User: The target is an IclR family transcriptional regulator: MQEEDDKDRLFVTALARGLQVMAAFRPGESALSNLEIAKRTGLPKSTVSRLTYTLTTLGYLSQDEHSGFYRLGVALLALGSVVLASYDIRQVAGPLMREFALENNVSISLAMRDGTDMVYLETYRSQSRVSVQLTVGSRVPIATTAIGRAFYAGLPVNVRQQLDGELATRYGERWPELQQRLQLAMAEYQRCGYSASFGEYEPDVMAVGVHLPSPTPGQPPMSLNASGPAFAFSAEVMQQQVAPALIALRQRIVPVT

The starting nanobody, numbered sequentially like the target: QVQLVESGGGLVQAGGSLRLSCTASGRGLSFYDMAWFRQAPGKEREFLATVKANDGKTYYMDSVKGRFTISRDKGKNTVYLQMDSLKPEDTAVYYCTALLILLGSTQYWGQGTQVTVSS

Co-folded model of the target and the binder:
């Protein structure tokens, strides 16, 4: 089948397709077959086979000899480490976040925007045995998470309107419902100083979030959330105890400038 | 880096049809989710329809489902909005947008084309 969609001499289609293959992997999924990758990317199976061969050869995928399934290669972690080193706020926030998680028995995360998602830059888990597959580098949606809603609520109007365009394009028919929920979250944030997502991202996760404006030139705005399991944290506990503590933590992280 | 140009707008009688085109300059659209929005005077920008890059699936708002059809050409350089059974309520500036979704996203917008539906 002939590909005729790219007239840009500078754009390397094979590279873009290789990146699509790597982007098909989701948190909590350790391995994918070529068939599953083809279904997720919409690429022909023969194209996927050539791409997975190349990426495995270069160390960006690894293939299990018995199953033949692929996972992301450890080489990608080195690239992620370079990215993380550029965000100085992590040095101030990390120790405070760790202390907060222990004192409040919650998980706490710091994230920045990437497109329509938040990407976790720092996270500390509670002492709880309940496992959540969200780590540094994890992506969560802006529209349905407390951390994303807090980020959204703190944006300038023109930036928020641009983000609305991205969200609408991504979510299609779901956008009117998500937009309504975002507007409610923004109103709550303006009234109370935090956002909430009680079972709206994961059914058994309760979360509150706060916006972190850019602390210095060259650092992007971010957000924090605190979360716990619904069986241990009621909406009232989140709103009356966890959220005020998180607001106080934010003030300790963002320097007065 | 991607510049989108809408065309095909104009004046049409109620019940009529128009076909809008959105053409990229600089690079092709094969890796982009494409969508059409509109903005009527005094109203917020409204999402209408999208076509996904990875599988070509389309989604429509109820207000236009059955009347409007989004599509891509074979070269994936042009996206169309076929608008049938037009109503005066469809009068608006129509915008094309392209959203690149890999690990992050980048979105581009066209300048818009006016559609006016007379009663």
């Amino acid at each position: 089948m002939q590909e005729e969609d790219d007239k840009d001499r500078l754009f390397v289609t094979a590279l873009a397709r290789g990146l699509q293959v790597m982007a098909a992997f989701r948190p909590g999924e350790s391995a994918l077959s070529n068939l599953e990758i083809a279904k997720r990317t919409g690429l022909p199976k023969s194209t996927v086979s050539r791409l997975t061969y190349t990426l495995t050869t270069l160390g960006y995928l690894s293939q299990d000899e018995h199953s033949g399934f692929y996972r992301l290669g450890v080489a990608l972690l080195a690239l992620g480490s370079v990215v993380l080193a550029s965000y100085d706020i992590r040095q101030v926030a990390g120790p405070l976040m760790r202390e907060f998680a222990l004192e409040n028995n919650v998980s706490i995360s710091l994230a920045m925007r990437d497109g329509t998602d938040m990407v976790y830059l720092e996270t500390y888990r509670s002492q709880s045995r309940v496992s959540v597959q969200l780590t540094v580098g994890s992506r969560v949606p802006i529209a349905t998470t407390a951390i994303g809603r807090a980020f959204y609520a703190g944006l300038p109007v023109n930036v928020r309107q641009q983000l609305d365009g991205e969200l609408a394009t991504r979510y299609g028919e779901r956008w009117p419902e998500l937009q309504q929920r975002l507007q409610l979250a923004m109103a709550e944030y303006q009234r109370c100083g935090y956002s909430a997502s009680f079972g709206e991202y994961e059914p058994d996760v309760m979360a509150v979030g706060v916006h972190l404006p850019s602390p210095t030139p060259g650092q992007p705005p971010m957000s924090l959330n605190a979360s716990g399991p619904a069986f241990a944290f009621s909406a009232e506990v989140m709103q009356q105890q966890v959220a005020p503590a998180l607001i106080a933590l934010r003030q300790r992280i963002v320097p007065v400038t | 880096q991607v510049q989108l140009v809408e065309s095909g707008g104009g004046l049409v009688q109620a019940g009529g049809s128009l076909r809008l085109s959105c053409t990229a300059s600089g690079r092709g659209l094969s890796f982009y989710d494409m969508a059409w929005f509109r903005q009527a005077p005094g109203k917020e920008r409204e999402f209408l329809a999208t076509v996904k890059a990875n599988d070509g699936k389309t989604y429509y708002m109820d207000s236009v489902k059955g009347r409007f059809t989004i599509s891509r050409d074979k070269g994936k350089n042009t996206v169309y909005l076929q608008m049938d059974s037009l109503k005066p309520e469809d009068t608006a500036v129509y915008y094309c947008t392209a959203l690149l979704i890999l690990l992050g996203s980048t979105q581009y917008w066209g300048q818009g084309t006016q559609v006016t539906v007379s009663s």

Model: All structures and effects here are computed predictions, with no experimental confirmation.

User: Gain, loss or no change from Leu103→Trp in the binder's CDR3?

Model: A large predicted gain. Leu103 rests on target Ala23 and makes a backbone hydrogen bond to Arg139. Tryptophan gives up that bond but covers both Met22 and Ala23, so its broad ring probably suits this nonpolar stretch of helix. Nearby, binder Gly104 gains a backbone hydrogen bond to target Asp114, while binder Ile101 leaves Arg170. This design becomes the current lead.

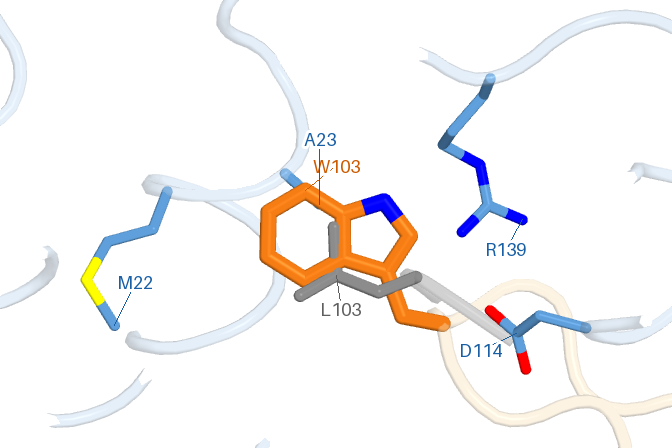
Leu103→Trp near target Met22, Ala23, Asp114 and Arg139, with the old side chain gray, the new one orange and target residues blue. Each close-up shows one of several predicted models, with close polar atoms joined by dashes; the discussion ignores those that don't recur across predictions.

User: What is the net effect of adding Asp33→Phe in CDR1 and Leu99→Phe in CDR3?

Model: A large net loss in predicted binding. In the current lead, Asp33 grazes target Thr169, and Leu99 nestles against Glu166, Thr169 and Arg170. The variant has no reliable placement on the target. Two rings may crowd this helix, though their effects cannot be separated.

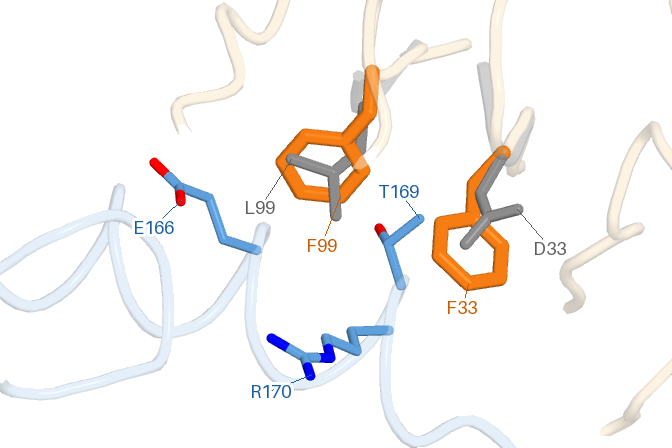
Leu99→Phe and Asp33→Phe, laid onto the earlier pose beside target Glu166, Thr169 and Arg170.

User: Does Gly104→Ser in CDR3 hurt binding?

Model: Yes, it is predicted to hurt badly. Serine keeps glycine's backbone hydrogen bond to target Asp114, so the contacts do not explain the drop. The loop may need a backbone shape that glycine adopts more easily.

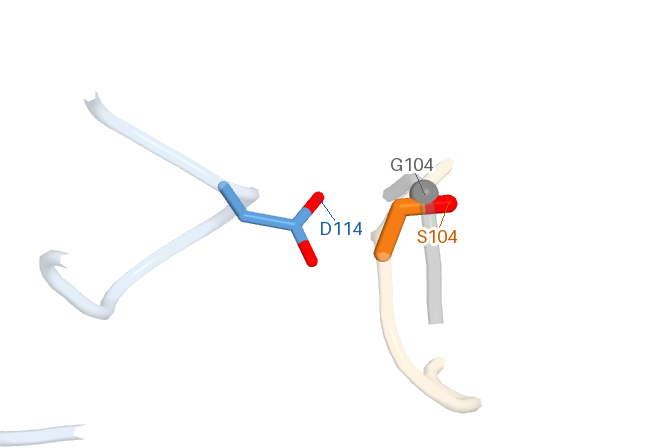
Gly104→Ser beside target Asp114.

User: Explain briefly how Ser30→Pro in CDR1 and Tyr59→Lys in CDR2 change binding.

Model: They sharply erode predicted binding. Ser30 hydrogen-bonds to target Asp5 and Tyr59 lies against Glu173, but neither replacement holds a steady contact, even though lysine could in principle pair with glutamate. The binder shifts, picking up contacts at target Thr41 and Ala23. Its Arg27 loses target Asp8 and Phe11, and its Ala35 loses Thr169.

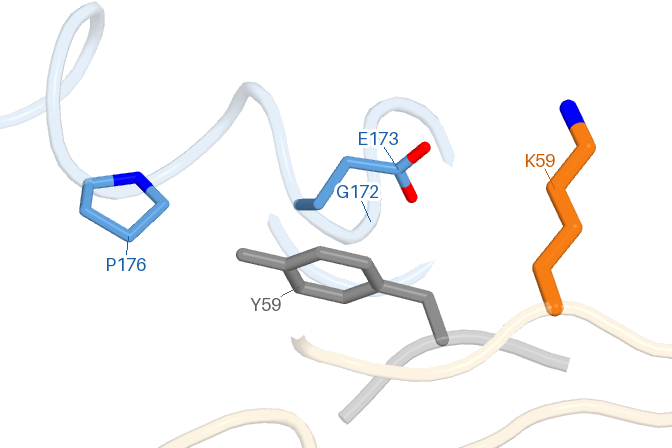
Tyr59→Lys near target Gly172, Glu173 and Pro176.

User: Is Asn54→Gln in CDR2 with Gln107→Asn in CDR3 harmful or helpful?

Model: Very harmful, apparently, and the prediction settles on no convincing complex. In the current lead, Asn54 hydrogen-bonds to target Gln20. Gln107 lies against target Glu166 and bonds to Thr169 and the backbone of Gly165 and Glu166. Both substitutions keep the amide but change its reach, which may put those bonds out of register.

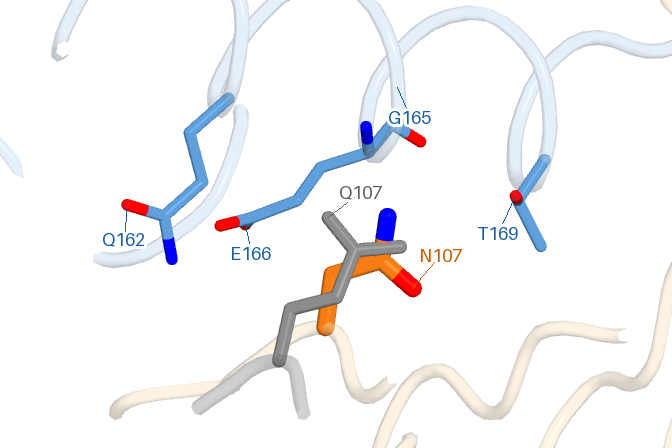
Gln107→Asn near target Gln162, Gly165, Glu166 and Thr169.

User: Gain, loss or no change from Leu99→Asp with Gly104→Ser?

Model: A large predicted loss. With no dependable pose, neither leucine's packing nor glycine's bond to target Asp114 has a clear counterpart. Aspartate would put a negative charge near target Glu166, but Ser104 is already costly alone, so aspartate's share is unknown.

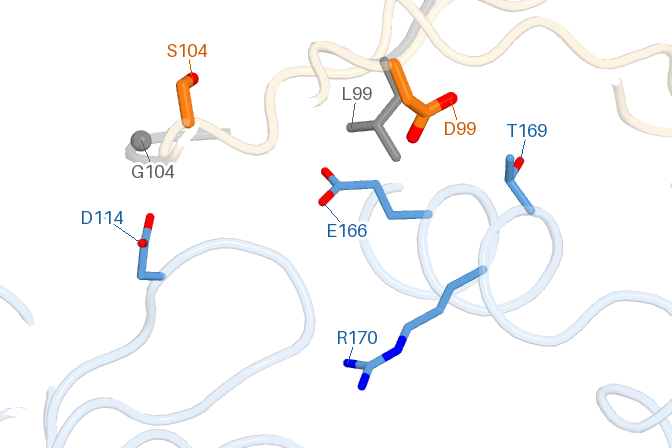
Leu99→Asp and Gly104→Ser with target Asp114, Glu166, Thr169 and Arg170.

User: What is the net effect of Gly26→Lys and Arg27→His in CDR1, together with Tyr59→Phe?

Model: A net gain in predicted binding. Lys26 only brushes target Asp6, Lys7 and Asp8, much as glycine brushes Asp8. His27 trades arginine's salt bridge with Asp8 for a hydrogen bond, still packing there but leaving Phe11. Phe59 covers target Gly172 as well as Glu173, suggesting that the ring can serve without its hydroxyl.

In CDR3, Ile101, Leu102 and Trp103 also gain contacts with target Arg170, Ala23 and Arg139, respectively. No single substitution can take the credit, and all three pass into the current lead.

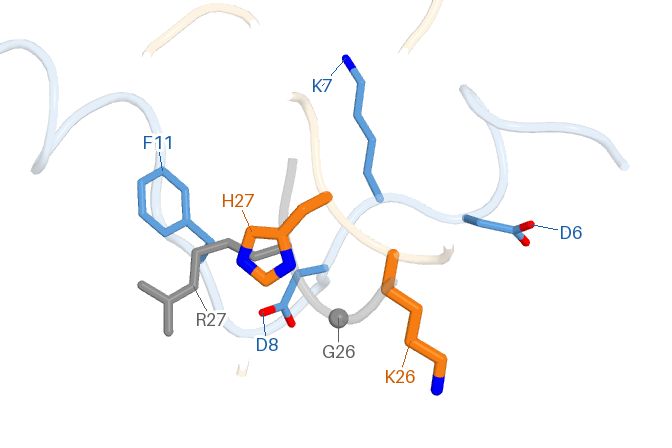
Arg27→His and Gly26→Lys near target Asp6, Lys7, Asp8 and Phe11.

User: Does reverting Lys26→Gly while making Leu102→Phe in CDR3 hurt binding?

Model: No, it is predicted to help. Gly26 replaces lysine's glancing contacts with a backbone-to-backbone hydrogen bond to target Asp6. Where Leu102 spans target Leu19, Gln20 and Ala23, phenylalanine rests on Gln20 alone.

Binder His27 now reaches target Phe11, and binder Asp33 forms a salt bridge with Arg170, although binder Lys52 brings a like charge close to that arginine. Meanwhile, binder Ile101 slips off Arg170, and Trp103 loses target Met22 and Arg139. The new polar bonds may outweigh these costs. The pair is carried forward as the current lead.

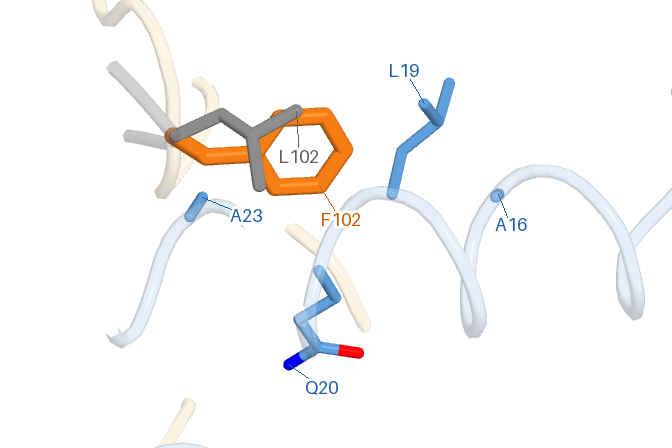
Leu102→Phe near target Ala16, Leu19, Gln20 and Ala23.

User: How do Asn54→Asp and Leu99→Tyr change binding?

Model: They greatly weaken predicted binding, leaving the binder's position uncertain. Asn54 now hydrogen-bonds to the backbone of target Arg40, and aspartate lacks its amide donor. Tyrosine may also be too bulky for leucine's place against target Glu166, Thr169 and Arg170. Either could be responsible.

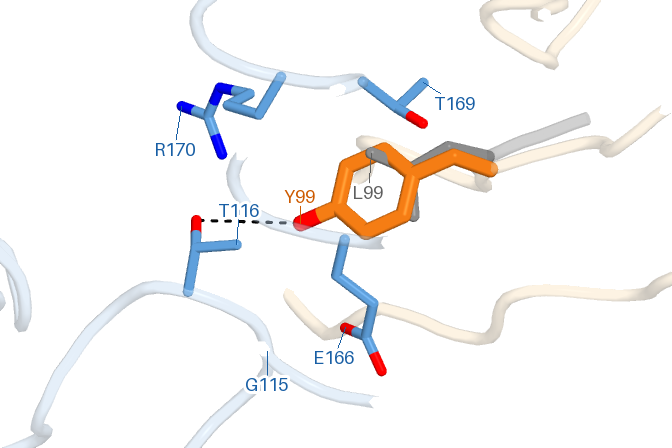
Leu99→Tyr near target Gly115, Thr116, Glu166, Thr169 and Arg170.

User: Is Leu99→Gly alone harmful or helpful?

Model: Very harmful, by the prediction, and no trustworthy pose emerges. This design isolates the position. Glycine removes the side chain that lies against target Glu166, Thr169 and Arg170, and may loosen CDR3 too. Although those target residues are polar, their side chains offer carbon surfaces that leucine seems to fit.

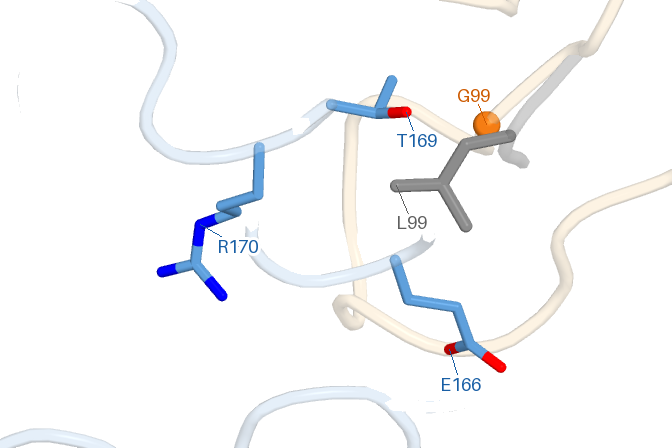
Leu99→Gly beside target Glu166, Thr169 and Arg170.

User: Gain, loss or no change from Phe31→Leu in CDR1, Asn54→Asp and Gly104→Ser?

Model: A large predicted loss. Phe31 sits among target Phe11, Ala16, Arg17 and Gln20, whereas the smaller leucine only skims Gln20. Asp54 loses the bond to target Arg40, and Ser104 grazes Asp114 instead of Gly115. Binder Leu100 also loses its backbone hydrogen bond to target Arg170. The missing ring plausibly matters, but Ser104 confounds the comparison.

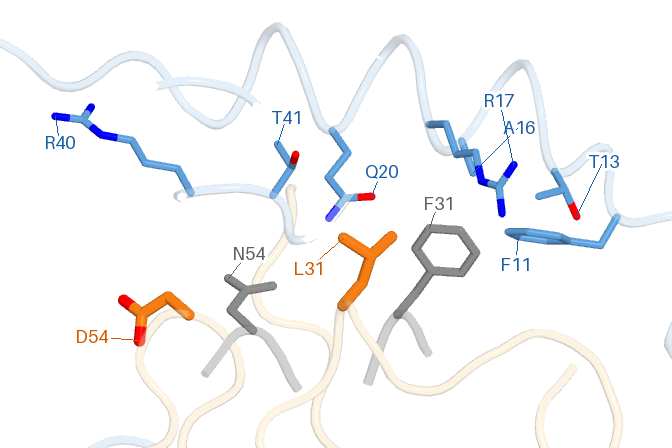
Phe31→Leu and Asn54→Asp with target Phe11, Thr13, Ala16, Arg17, Gln20, Arg40 and Thr41.

User: What is the net effect of Ala35→Ile in CDR1 with Leu99→Asn?

Model: A large net loss in predicted binding, without a credible bound arrangement. Ala35 and Leu99 both touch target Thr169. Isoleucine may overfill alanine's space, while asparagine is roughly leucine's size but polar. With the earlier designs, this suggests that position 99 needs both leucine's shape and its hydrophobicity.

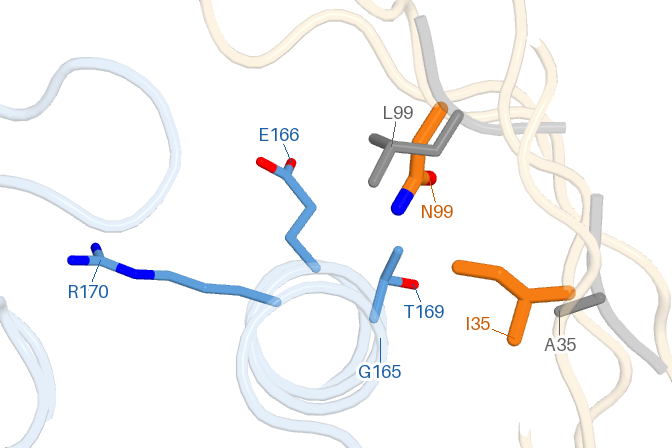
Leu99→Asn and Ala35→Ile near target Gly165, Glu166, Thr169 and Arg170.

User: Does Ser105→Ile in CDR3 hurt binding?

Model: Yes, predicted binding falls steeply. Serine lightly touches target Asp114, Gly115 and Glu166. Isoleucine presses against Arg113, Asp114 and Gly115, and binder Trp103 regains target Met22. However, binder Asp33 loses its salt bridge with target Arg170, and binder Gln107 loses its bond to Gly165. Binder Lys52 moves away from Arg170 too. The added bulk seems to buy local packing at the expense of polar contacts elsewhere.

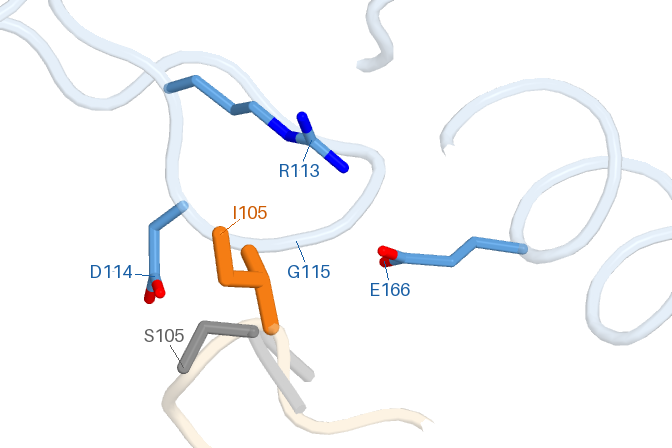
Ser105→Ile near target Arg113, Asp114, Gly115 and Glu166.

User: How does Trp103→Phe change binding?

Model: It erodes predicted binding. Tryptophan spans target Leu19 and Ala23 in the current lead, while phenylalanine keeps only Ala23. Like the original leucine, it is apparently too small to cover as much of this helix.

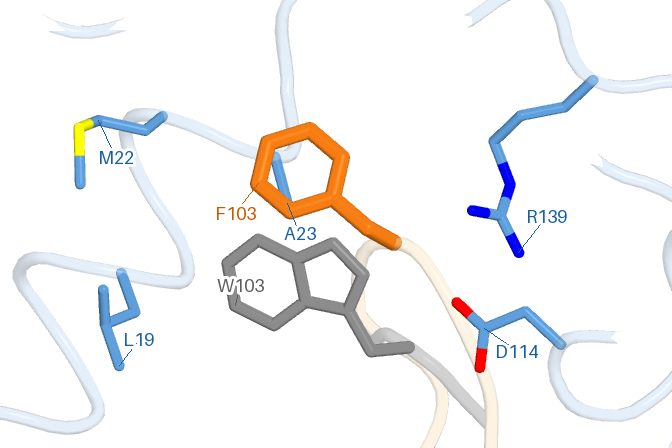
Trp103→Phe with target Leu19, Met22, Ala23, Asp114 and Arg139.

User: Is the combination of Asn54→Asp, Phe59→Glu and Phe102→Ile harmful or helpful?

Model: Harmful, according to the prediction. Asp54 gives up the bond to target Arg40 and just brushes Gly42. Glu59 keeps the packing on target Gly172 and Glu173 and bonds to the latter's backbone, but places one acid beside another. Ile102 sits on target Leu19 instead of Gln20.

Binder Lys65 gains a salt bridge with target Glu173 and Trp103 regains Met22, while binder Phe47 leaves target Trp175 and both Asp33 and Lys52 withdraw from Arg170. The cause cannot be pinned on one substitution.

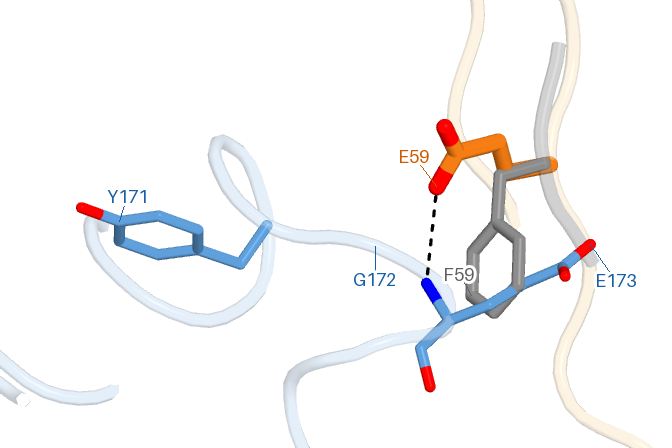
Phe59→Glu near target Tyr171, Gly172 and Glu173.

User: Gain, loss or no change from Ile101→Tyr with Gly104→His in CDR3?

Model: A predicted loss. Ile101 makes only light contact with target Gln20 and Arg170, whereas tyrosine lies against Gln20 and hydrogen-bonds to it. His104 grazes target Asp114 instead of Gly115, and binder Trp103 recovers target Met22 and Arg139. These added contacts do not explain the decline, though giving up glycine may again strain the loop.

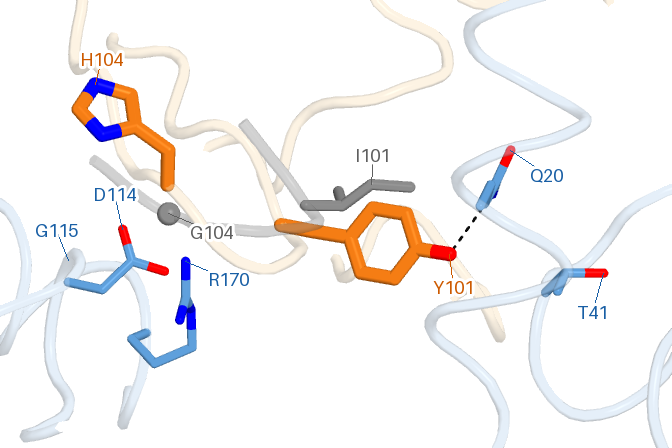
Ile101→Tyr and Gly104→His with target Gln20, Thr41, Asp114, Gly115 and Arg170.

User: Which design comes out best overall?

Model: The one carrying Arg27→His, Tyr59→Phe, Leu102→Phe and Leu103→Trp, with Gly26 restored. It is predicted to bind far better than the start, with moderate confidence in the modelled interface.

Its sequence: QVQLVESGGGLVQAGGSLRLSCTASGHGLSFYDMAWFRQAPGKEREFLATVKANDGKTFYMDSVKGRFTISRDKGKNTVYLQMDSLKPEDTAVYYCTALLIFWGSTQYWGQGTQVTVSS

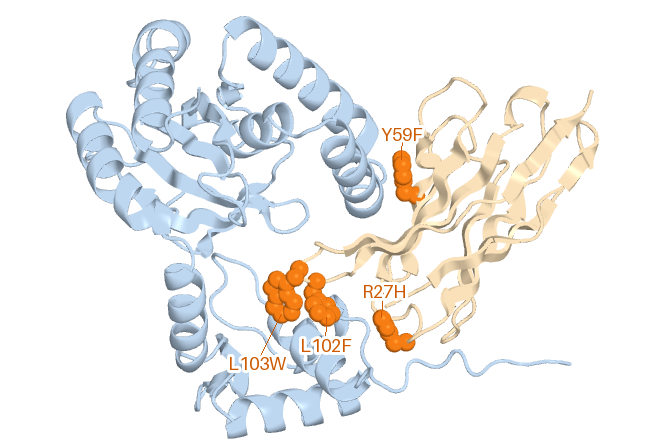
The whole final complex, with the target pale blue, the binder pale orange and side chains that differ from the start as orange spheres.

User: What does this target want from a binder?

Model: The predictions favor a grip on two main patches. On the target helix around Leu19 to Ala23, they favor a large aromatic at binder position 103, where tryptophan beats leucine and phenylalanine. Binder Phe31 and Phe102 pack nearby, and His27 reaches target Asp8 and Phe11, though none of these three is tested alone.

Along target Gly165 to Glu173, they favor hydrophobic Leu99, supported by small Ala35, the ring of Phe59, the hydrogen-bonding amide of Gln107 and the salt bridge from Asp33 to target Arg170. The evidence is firmest for Leu99, as the others change only in combination.

They also favor keeping binder Gly104 and a small Ser105 beside target Asp114 and Gly115, so avoid added bulk there. More tentatively, avoid a charge at binder position 59 and replacements for Asn54. Extra contacts alone do not guarantee better predicted binding.